The target is muconolactone delta-isomerase from Actinomycetes.

Target sequence: MRMVMTMQMETEAANRAIADGSLATVMDSMMERVNPEAVYYTTRDGMRTAYVFFELNEPAQMMDVAEPLFVGLKAKIDFAPAMTPDDVRQGMSRLSKR

Starting nanobody, numbered sequentially along the chain: QVQLVETGGGLVQAGGSLRLSCAASGNVRSIFRGGWYRQAPGKQRELVAAISSTGKTNYADSVQGRFTISRDNAKNAVYLQMNSLTPEDTAVYFCNALVSLRDDELVQLKYWGQGTQVTVSS

This is the structural model for those sequences.
Amino acid sequence: MRMVMTMQMETEAANRAIADGSLATVMDSMMERVNPEAVYYTTRDGMRTAYVFFELNEPAQMMDVAEPLFVGLKAKIDFAPAMTPDDVRQGMSRLSKR
Amino acid sequence: QVQLVETGGGLVQAGGSLRLSCAASGNVRSIFRGGWYRQAPGKQRELVAAISSTGKTNYADSVQGRFTISRDNAKNAVYLQMNSLTPEDTAVYFCNALVSLRDDELVQLKYWGQGTQVTVSS
Repeated sequence: MRMVMTMQMETEAANRAIADGSLATVMDSMMERVNPEAVYYTTRDGMRTAYVFFELNEPAQMMDVAEPLFVGLKAKIDFAPAMTPDDVRQGMSRLSKR
Repeated sequence: QVQLVETGGGLVQAGGSLRLSCAASGNVRSIFRGGWYRQAPGKQRELVAAISSTGKTNYADSVQGRFTISRDNAKNAVYLQMNSLTPEDTAVYFCNALVSLRDDELVQLKYWGQGTQVTVSS
């Protein structure tokens, strides 16, 4: 199932991780575990934020990706299913058949 | 716009070696993460090897010790050295990369190459 993870980095933890170079290591570990199709970097709620789009094959993968981010970046993490335009079309078709 | 191009495939006898190359061109600042996948006829595409932005590698069990993934950051290229090839290694090999774009450093996108055939004869 296609997912979007919103990962917000605690400011002091992110400052430290940038200064000592560990941010690259933490992000690389996450990338290895989820093999994302796209990553977008922005700010949200005044925090450094990444939107990570990936395929979730089983629920346990959520822990695999989240735990290093919690520990390494004191991250605030949200997961949600993501729909393509085709997924939206399929959902609309199901509604019309009810 | 980014394109990944695989080269180095071909026909080789069992026990032989091949080196695959994957070069990223176009709107590429860097390869953040690269990998090689393969697909034999009637089978699912499987991971062969991956290399991270920090140079960490991982391999499928079936190729561990025989294949080596490497990268050249200056050339935006990823390589797969394949030694001690067997007929079971026969497949189309696909390069894949998560790429940082030249004109938008806040985006990393995954791209696939078109594939290169590797055929290992007994």

All structures and binding effects here come from computation rather than measurement.

## Mutant 1

With S52V+K110Y, predicted affinity is sharply down from the starting design, our first incumbent. There, CDR2's S52 hydrogen-bonds to target D28, while CDR3's K110 bonds to the backbone of target N35 and lies against E37, pairing with its backbone. Valine removes a hydroxyl and tyrosine a charge; either could matter, but the mutant cannot be placed reliably.

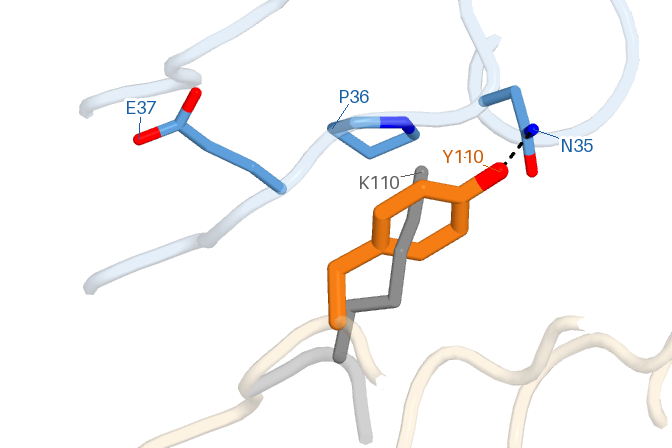
K110Y, with the old side chain gray, the new one orange, and target N35, P36 and E37 blue. Here and below, any dashes link polar atoms that lie close in one sampled model; the text follows the consensus of the predictions, so the two can differ.

## Mutant 2

The computed binding change for S53I+N58I+L98Y is a large decrease. The original residues only graze the target: S53 at D28, N58 at E32, and L98 at M31, P36 and E37. Larger side chains may not fit, though no dependable pose shows this.

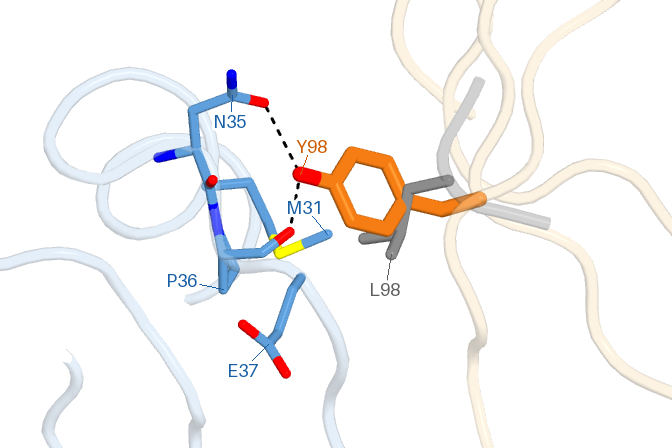
L98Y beside target M31, N35, P36 and E37.

## Mutant 3

Binding after R33Y+L98V is predicted to be much reduced. CDR1's R33 rests on target M31 and E32, where its long stem and positive tip plausibly suit a methionine beside an acid. The mutant's placement is uncertain, and shortening L98 may also contribute.

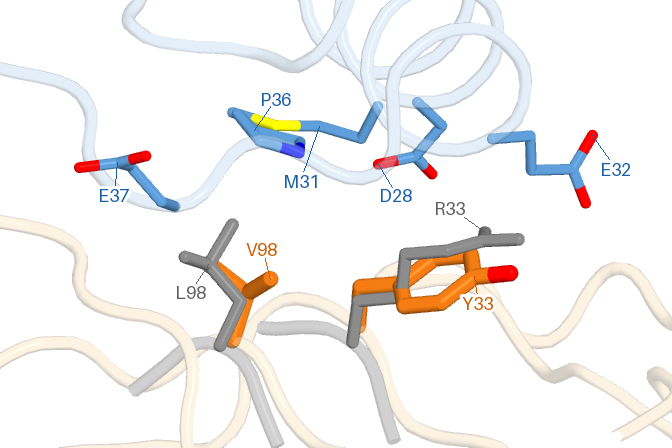
R33Y+L98V with target D28, M31, E32, P36 and E37.

## Mutant 4

L98Y+L106G, modelled against the target, shows a large loss in affinity. Binder L106 pairs backbones with target Y41 and leans on that residue. Glycine removes the side chain and may loosen the pairing, but no credible complex emerges, and L98Y is again a suspect.

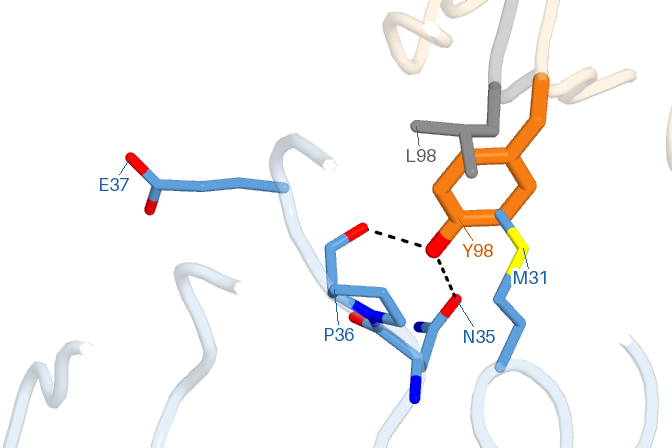
L98Y near target M31, N35, P36 and E37.

## Mutant 5

With L106P+Q108L+K110R, predicted affinity is far down. These positions pair backbones with target Y41, V39 and E37 respectively, laying CDR3 alongside a target strand. Proline lacks an amide hydrogen and suits strands poorly, one possible reason the mutant finds no settled pose.

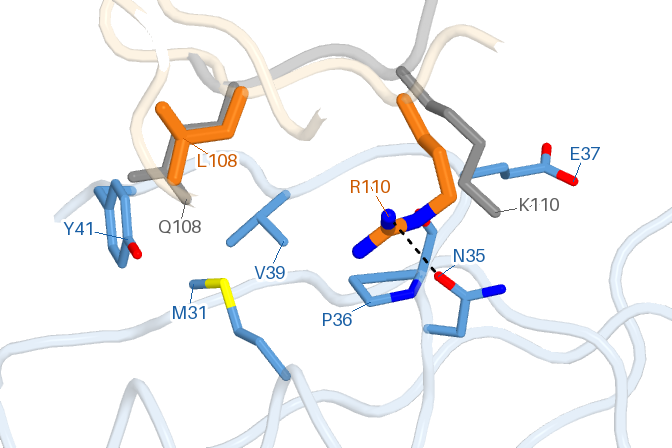
Q108L+K110R with target M31, N35, P36, E37, V39 and Y41.

## Mutant 6

The expected binding change for L106E+V107S is a steep decrease. Binder L106 and V107 cover target Y41 and Y40. A carboxylate and a small hydroxyl group probably cover these rings less well, although the new contacts cannot be assigned.

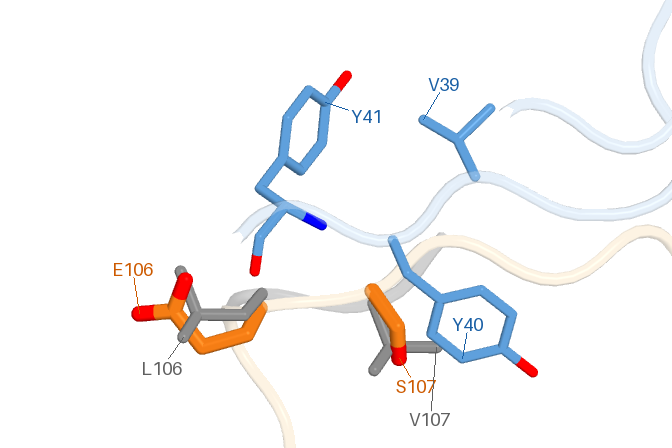
L106E+V107S beside target V39, Y40 and Y41.

## Mutant 7

Modelled binding after K56I+Q108S is greatly reduced. Binder K56 forms a salt bridge with target E32, and Q108 both touches and hydrogen-bonds to target Y41. Isoleucine cannot make the bridge and serine has less reach; without a trustworthy structure, both remain candidates.

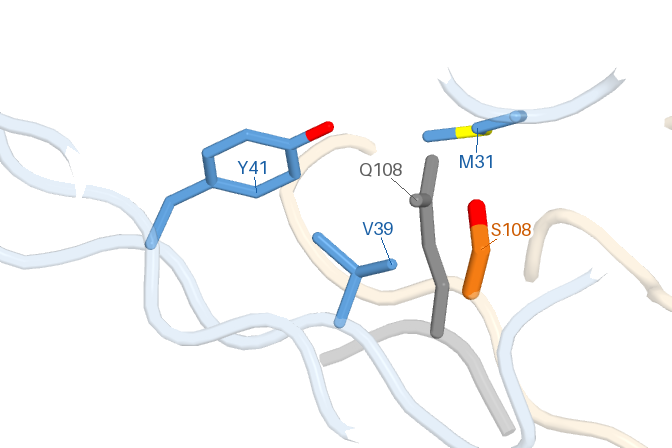
Q108S with target M31, V39 and Y41.

## Mutant 8

S52T+L106I, modelled against the target, loses a great deal of affinity. The edits keep the hydroxyl facing target D28 and the hydrocarbon facing Y41, so the old contacts hardly explain why no convincing pose remains. Both add branching near the backbone, which might be awkward.

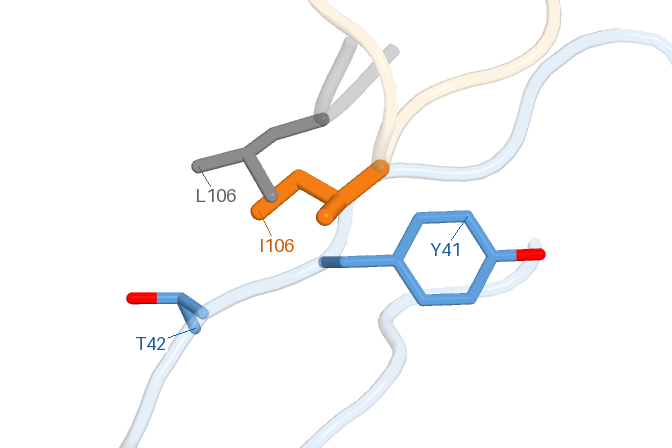
L106I, overlaid on the incumbent's pose, with target Y41 and T42.

## Mutant 9

With S52D+L106A+V107T, predicted affinity drops steeply. Aspartate would put a negative charge beside target D28, while alanine and threonine offer less nonpolar surface to Y41 and Y40. Repulsion and poorer packing are only inferences, since the binding geometry is unresolved.

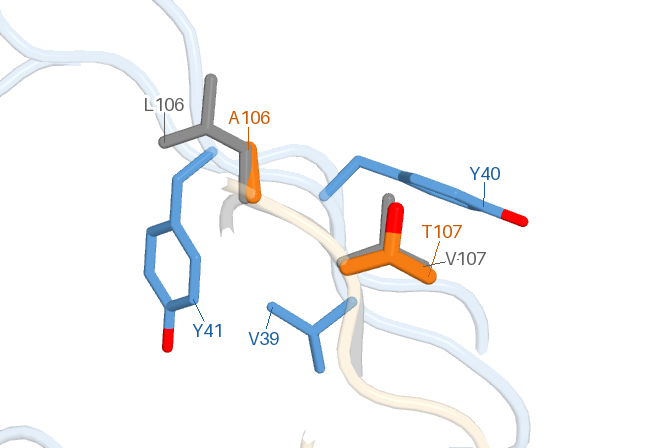
L106A+V107T near target V39, Y40 and Y41.

## Mutant 10

The computed change in binding for S52H+V107F+Q108Y is a large decrease. Rings replace the smaller side chains that meet target D28, Y40 and Y41. Crowding is conceivable, but the model cannot seat this mutant with confidence.

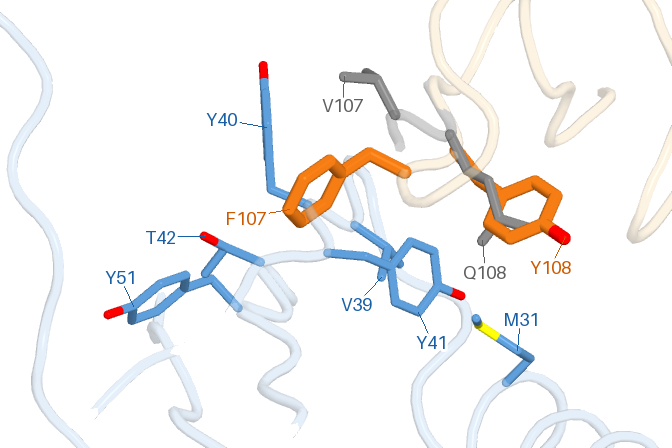
V107F+Q108Y, overlaid on the incumbent's pose, with target M31, V39, Y40, Y41, T42 and Y51.

## Mutant 11

Binding after S53G+L109Y is expected to be much weaker, so the starting design remains the incumbent. Binder L109 nestles against target A38 and Y40, where tyrosine may be too large; glycine may also loosen CDR2. No reliable pose distinguishes these possibilities.

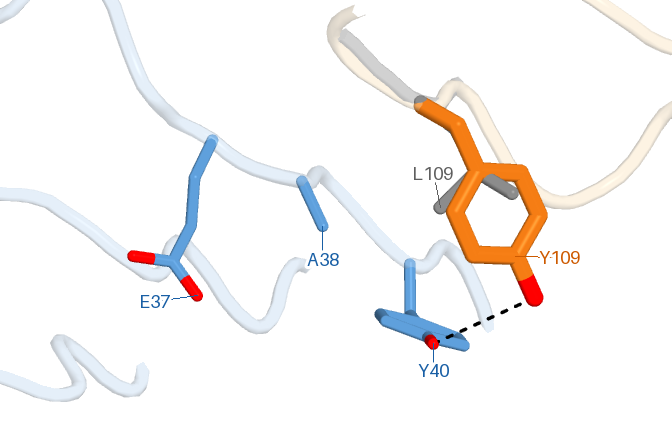
L109Y beside target E37, A38 and Y40.

## Mutant 12

F32R+L106F, modelled against the target, shows a large gain in affinity and becomes the incumbent. Binder R32 keeps phenylalanine's contact with target M31 and adds a salt bridge to D28 on the same helix. F106 retains the backbone pairing and packing with target Y41, now offering an aromatic ring. Both changes make chemical sense, but their contributions cannot be separated.

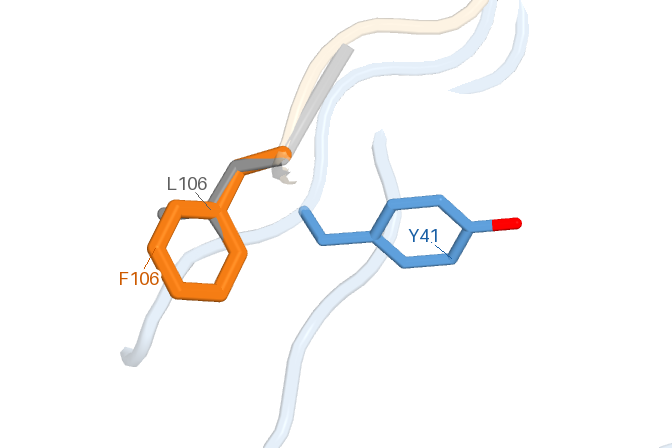
L106F beside target Y41.

## Mutant 13

With S53R+K110R, predicted affinity is down, and neither edit is kept. Binder S53, which hydrogen-bonds to target D28 in the incumbent, gives way to an arginine that lies against D28 and forms a salt bridge. R110 preserves lysine's contacts and also reaches target P36. The added contacts do not explain the loss; ordering long side chains may carry a cost.

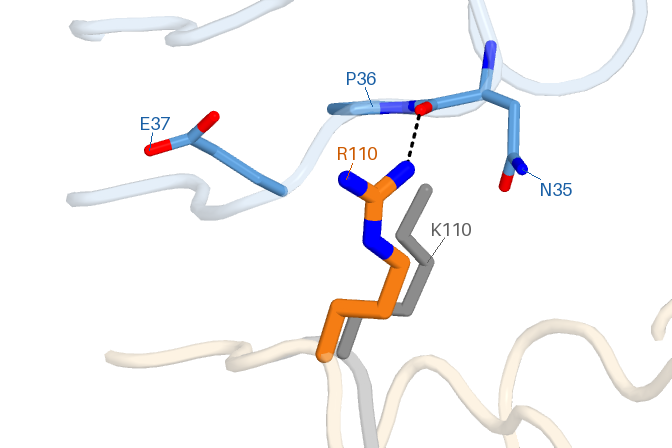
K110R with target N35, P36 and E37.

## Mutant 14

The computed binding change for S52G+S53A+D103S is an increase, and all three edits enter the incumbent. Position 52 only brushes target D28 before and after, while A53 now bonds to D28 through its backbone. The unedited binder T54 gains packing against target A24 and D28, plus a backbone hydrogen bond to D28. Smaller side chains may let CDR2 settle closer to the helix. Position 103 makes no lasting contact either way, though an indirect effect is possible.

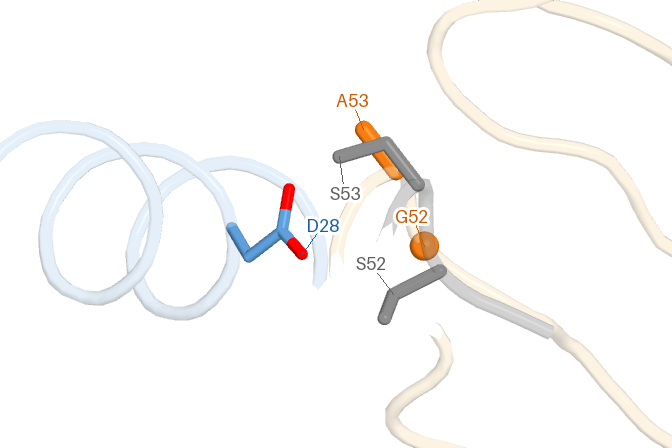
S52G+S53A beside target D28.

## Mutant 15

Binding after T54K+K56R+F106I is predicted to fall far below the incumbent's. Lysine could disrupt T54's fit against target A24 and D28, arginine could shift the bridge to E32, and isoleucine removes the ring facing Y41. The complex is too uncertain to say which matters.

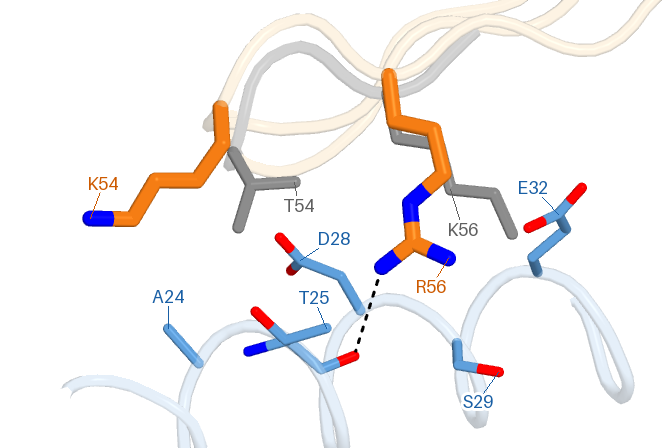
T54K+K56R with target A24, T25, D28, S29 and E32.

## Mutant 16

R32N+F106N+Q108A, modelled against the target, shows essentially no change in affinity, so the incumbent stays. Binder N32 loses hold of target D28 and M31, and A108 keeps only its backbone pairing with V39. N106 still pairs with and rests against target Y41. That these losses cost so little suggests that backbone pairing does much of the work, and that neither R32 nor F106 is indispensable in this background.

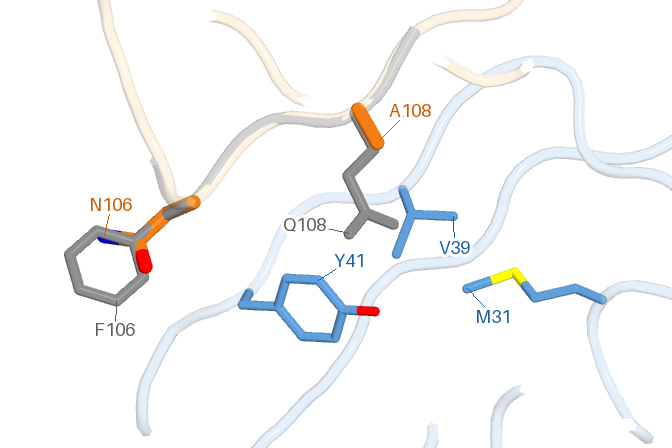
F106N+Q108A near target M31, V39 and Y41.

## Mutant 17

With G52Y+A53T+F106V, predicted affinity is down, and the incumbent stands. Binder Y52 lies across target D28 and E32, but T53 loses the backbone bond to D28. Binder R33 leaves target M31 and E32 for N35, which binder N96 also bonds to, and binder N58 leaves E32. Since V106 keeps its contacts with target Y41, the likelier explanation is that a bulkier CDR2 disturbs the fit along the helix.

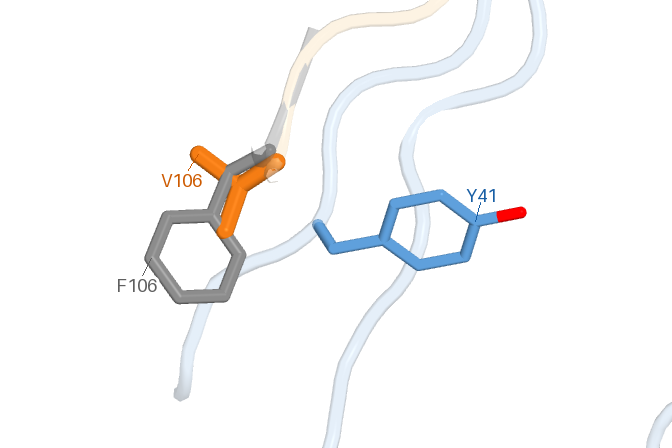
F106V beside target Y41.

## Mutant 18

The computed binding change for R32Y+A53S+Q108L is about nil, and the edits are not carried forward. Binder Y32 touches target M31 without the bridge to D28, while S53 keeps the backbone bond to D28. L108 holds target V39 but loses Y41. Nearby, binder L98 shifts from target M31 to P36, and N58 loses target E32. Again the backbone bonds survive, which may explain the tolerance.

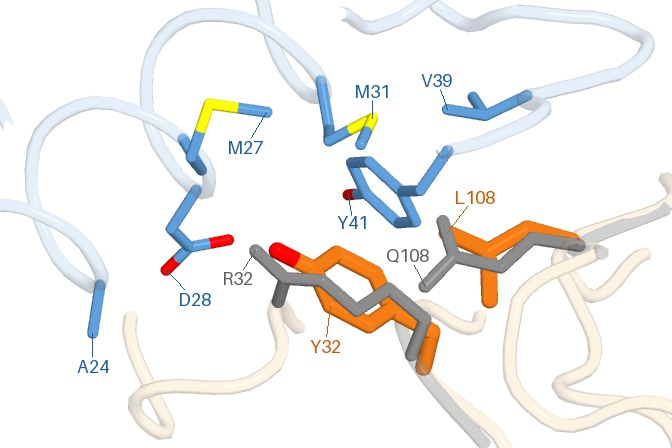
R32Y+Q108L with target A24, M27, D28, M31, V39 and Y41.

## The final design

The best design is mutant 14, carrying F32R+S52G+S53A+D103S+L106F. It is predicted to bind far better than the start, with moderate confidence in the modelled interface.

Final sequence: QVQLVETGGGLVQAGGSLRLSCAASGNVRSIRRGGWYRQAPGKQRELVAAIGATGKTNYADSVQGRFTISRDNAKNAVYLQMNSLTPEDTAVYFCNALVSLRSDEFVQLKYWGQGTQVTVSS

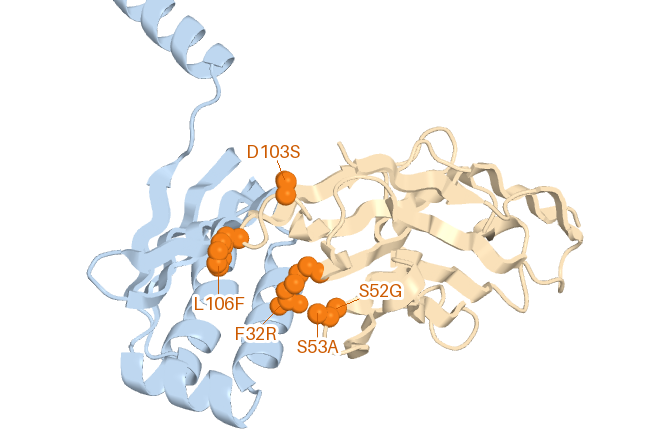
The whole final complex, with the target pale blue, the binder pale orange, and side chains that differ from the start as orange spheres.

## What this target wants

The predictions favor a CDR3 strand whose positions 106, 108 and 110 pair backbones with target Y41, V39 and E37. The best design has phenylalanine at 106, aliphatic V107 and L109 against target Y40 and A38, and lysine at 110. In that background, 108 tolerates alanine or leucine and 106 asparagine, each alongside other edits.

Against the target helix, they favor small residues at binder 52 and 53, with the backbone of 53 and 54 bonding to target D28. Binder R33 covers target M31 and E32, K56 supplies a positive charge for E32, and framework Y37 bonds to target N35. Arginine at binder 32 suits target D28 and M31 but appears replaceable.

They disfavor mutants that enlarge 52 or 53, replace R33, T54, K56, L98, V107, L109 or K110, or put glycine, alanine, proline, glutamate or a β-branched residue at 106. Every edit came in combination, so these cautions apply more firmly to the combinations than to any single residue.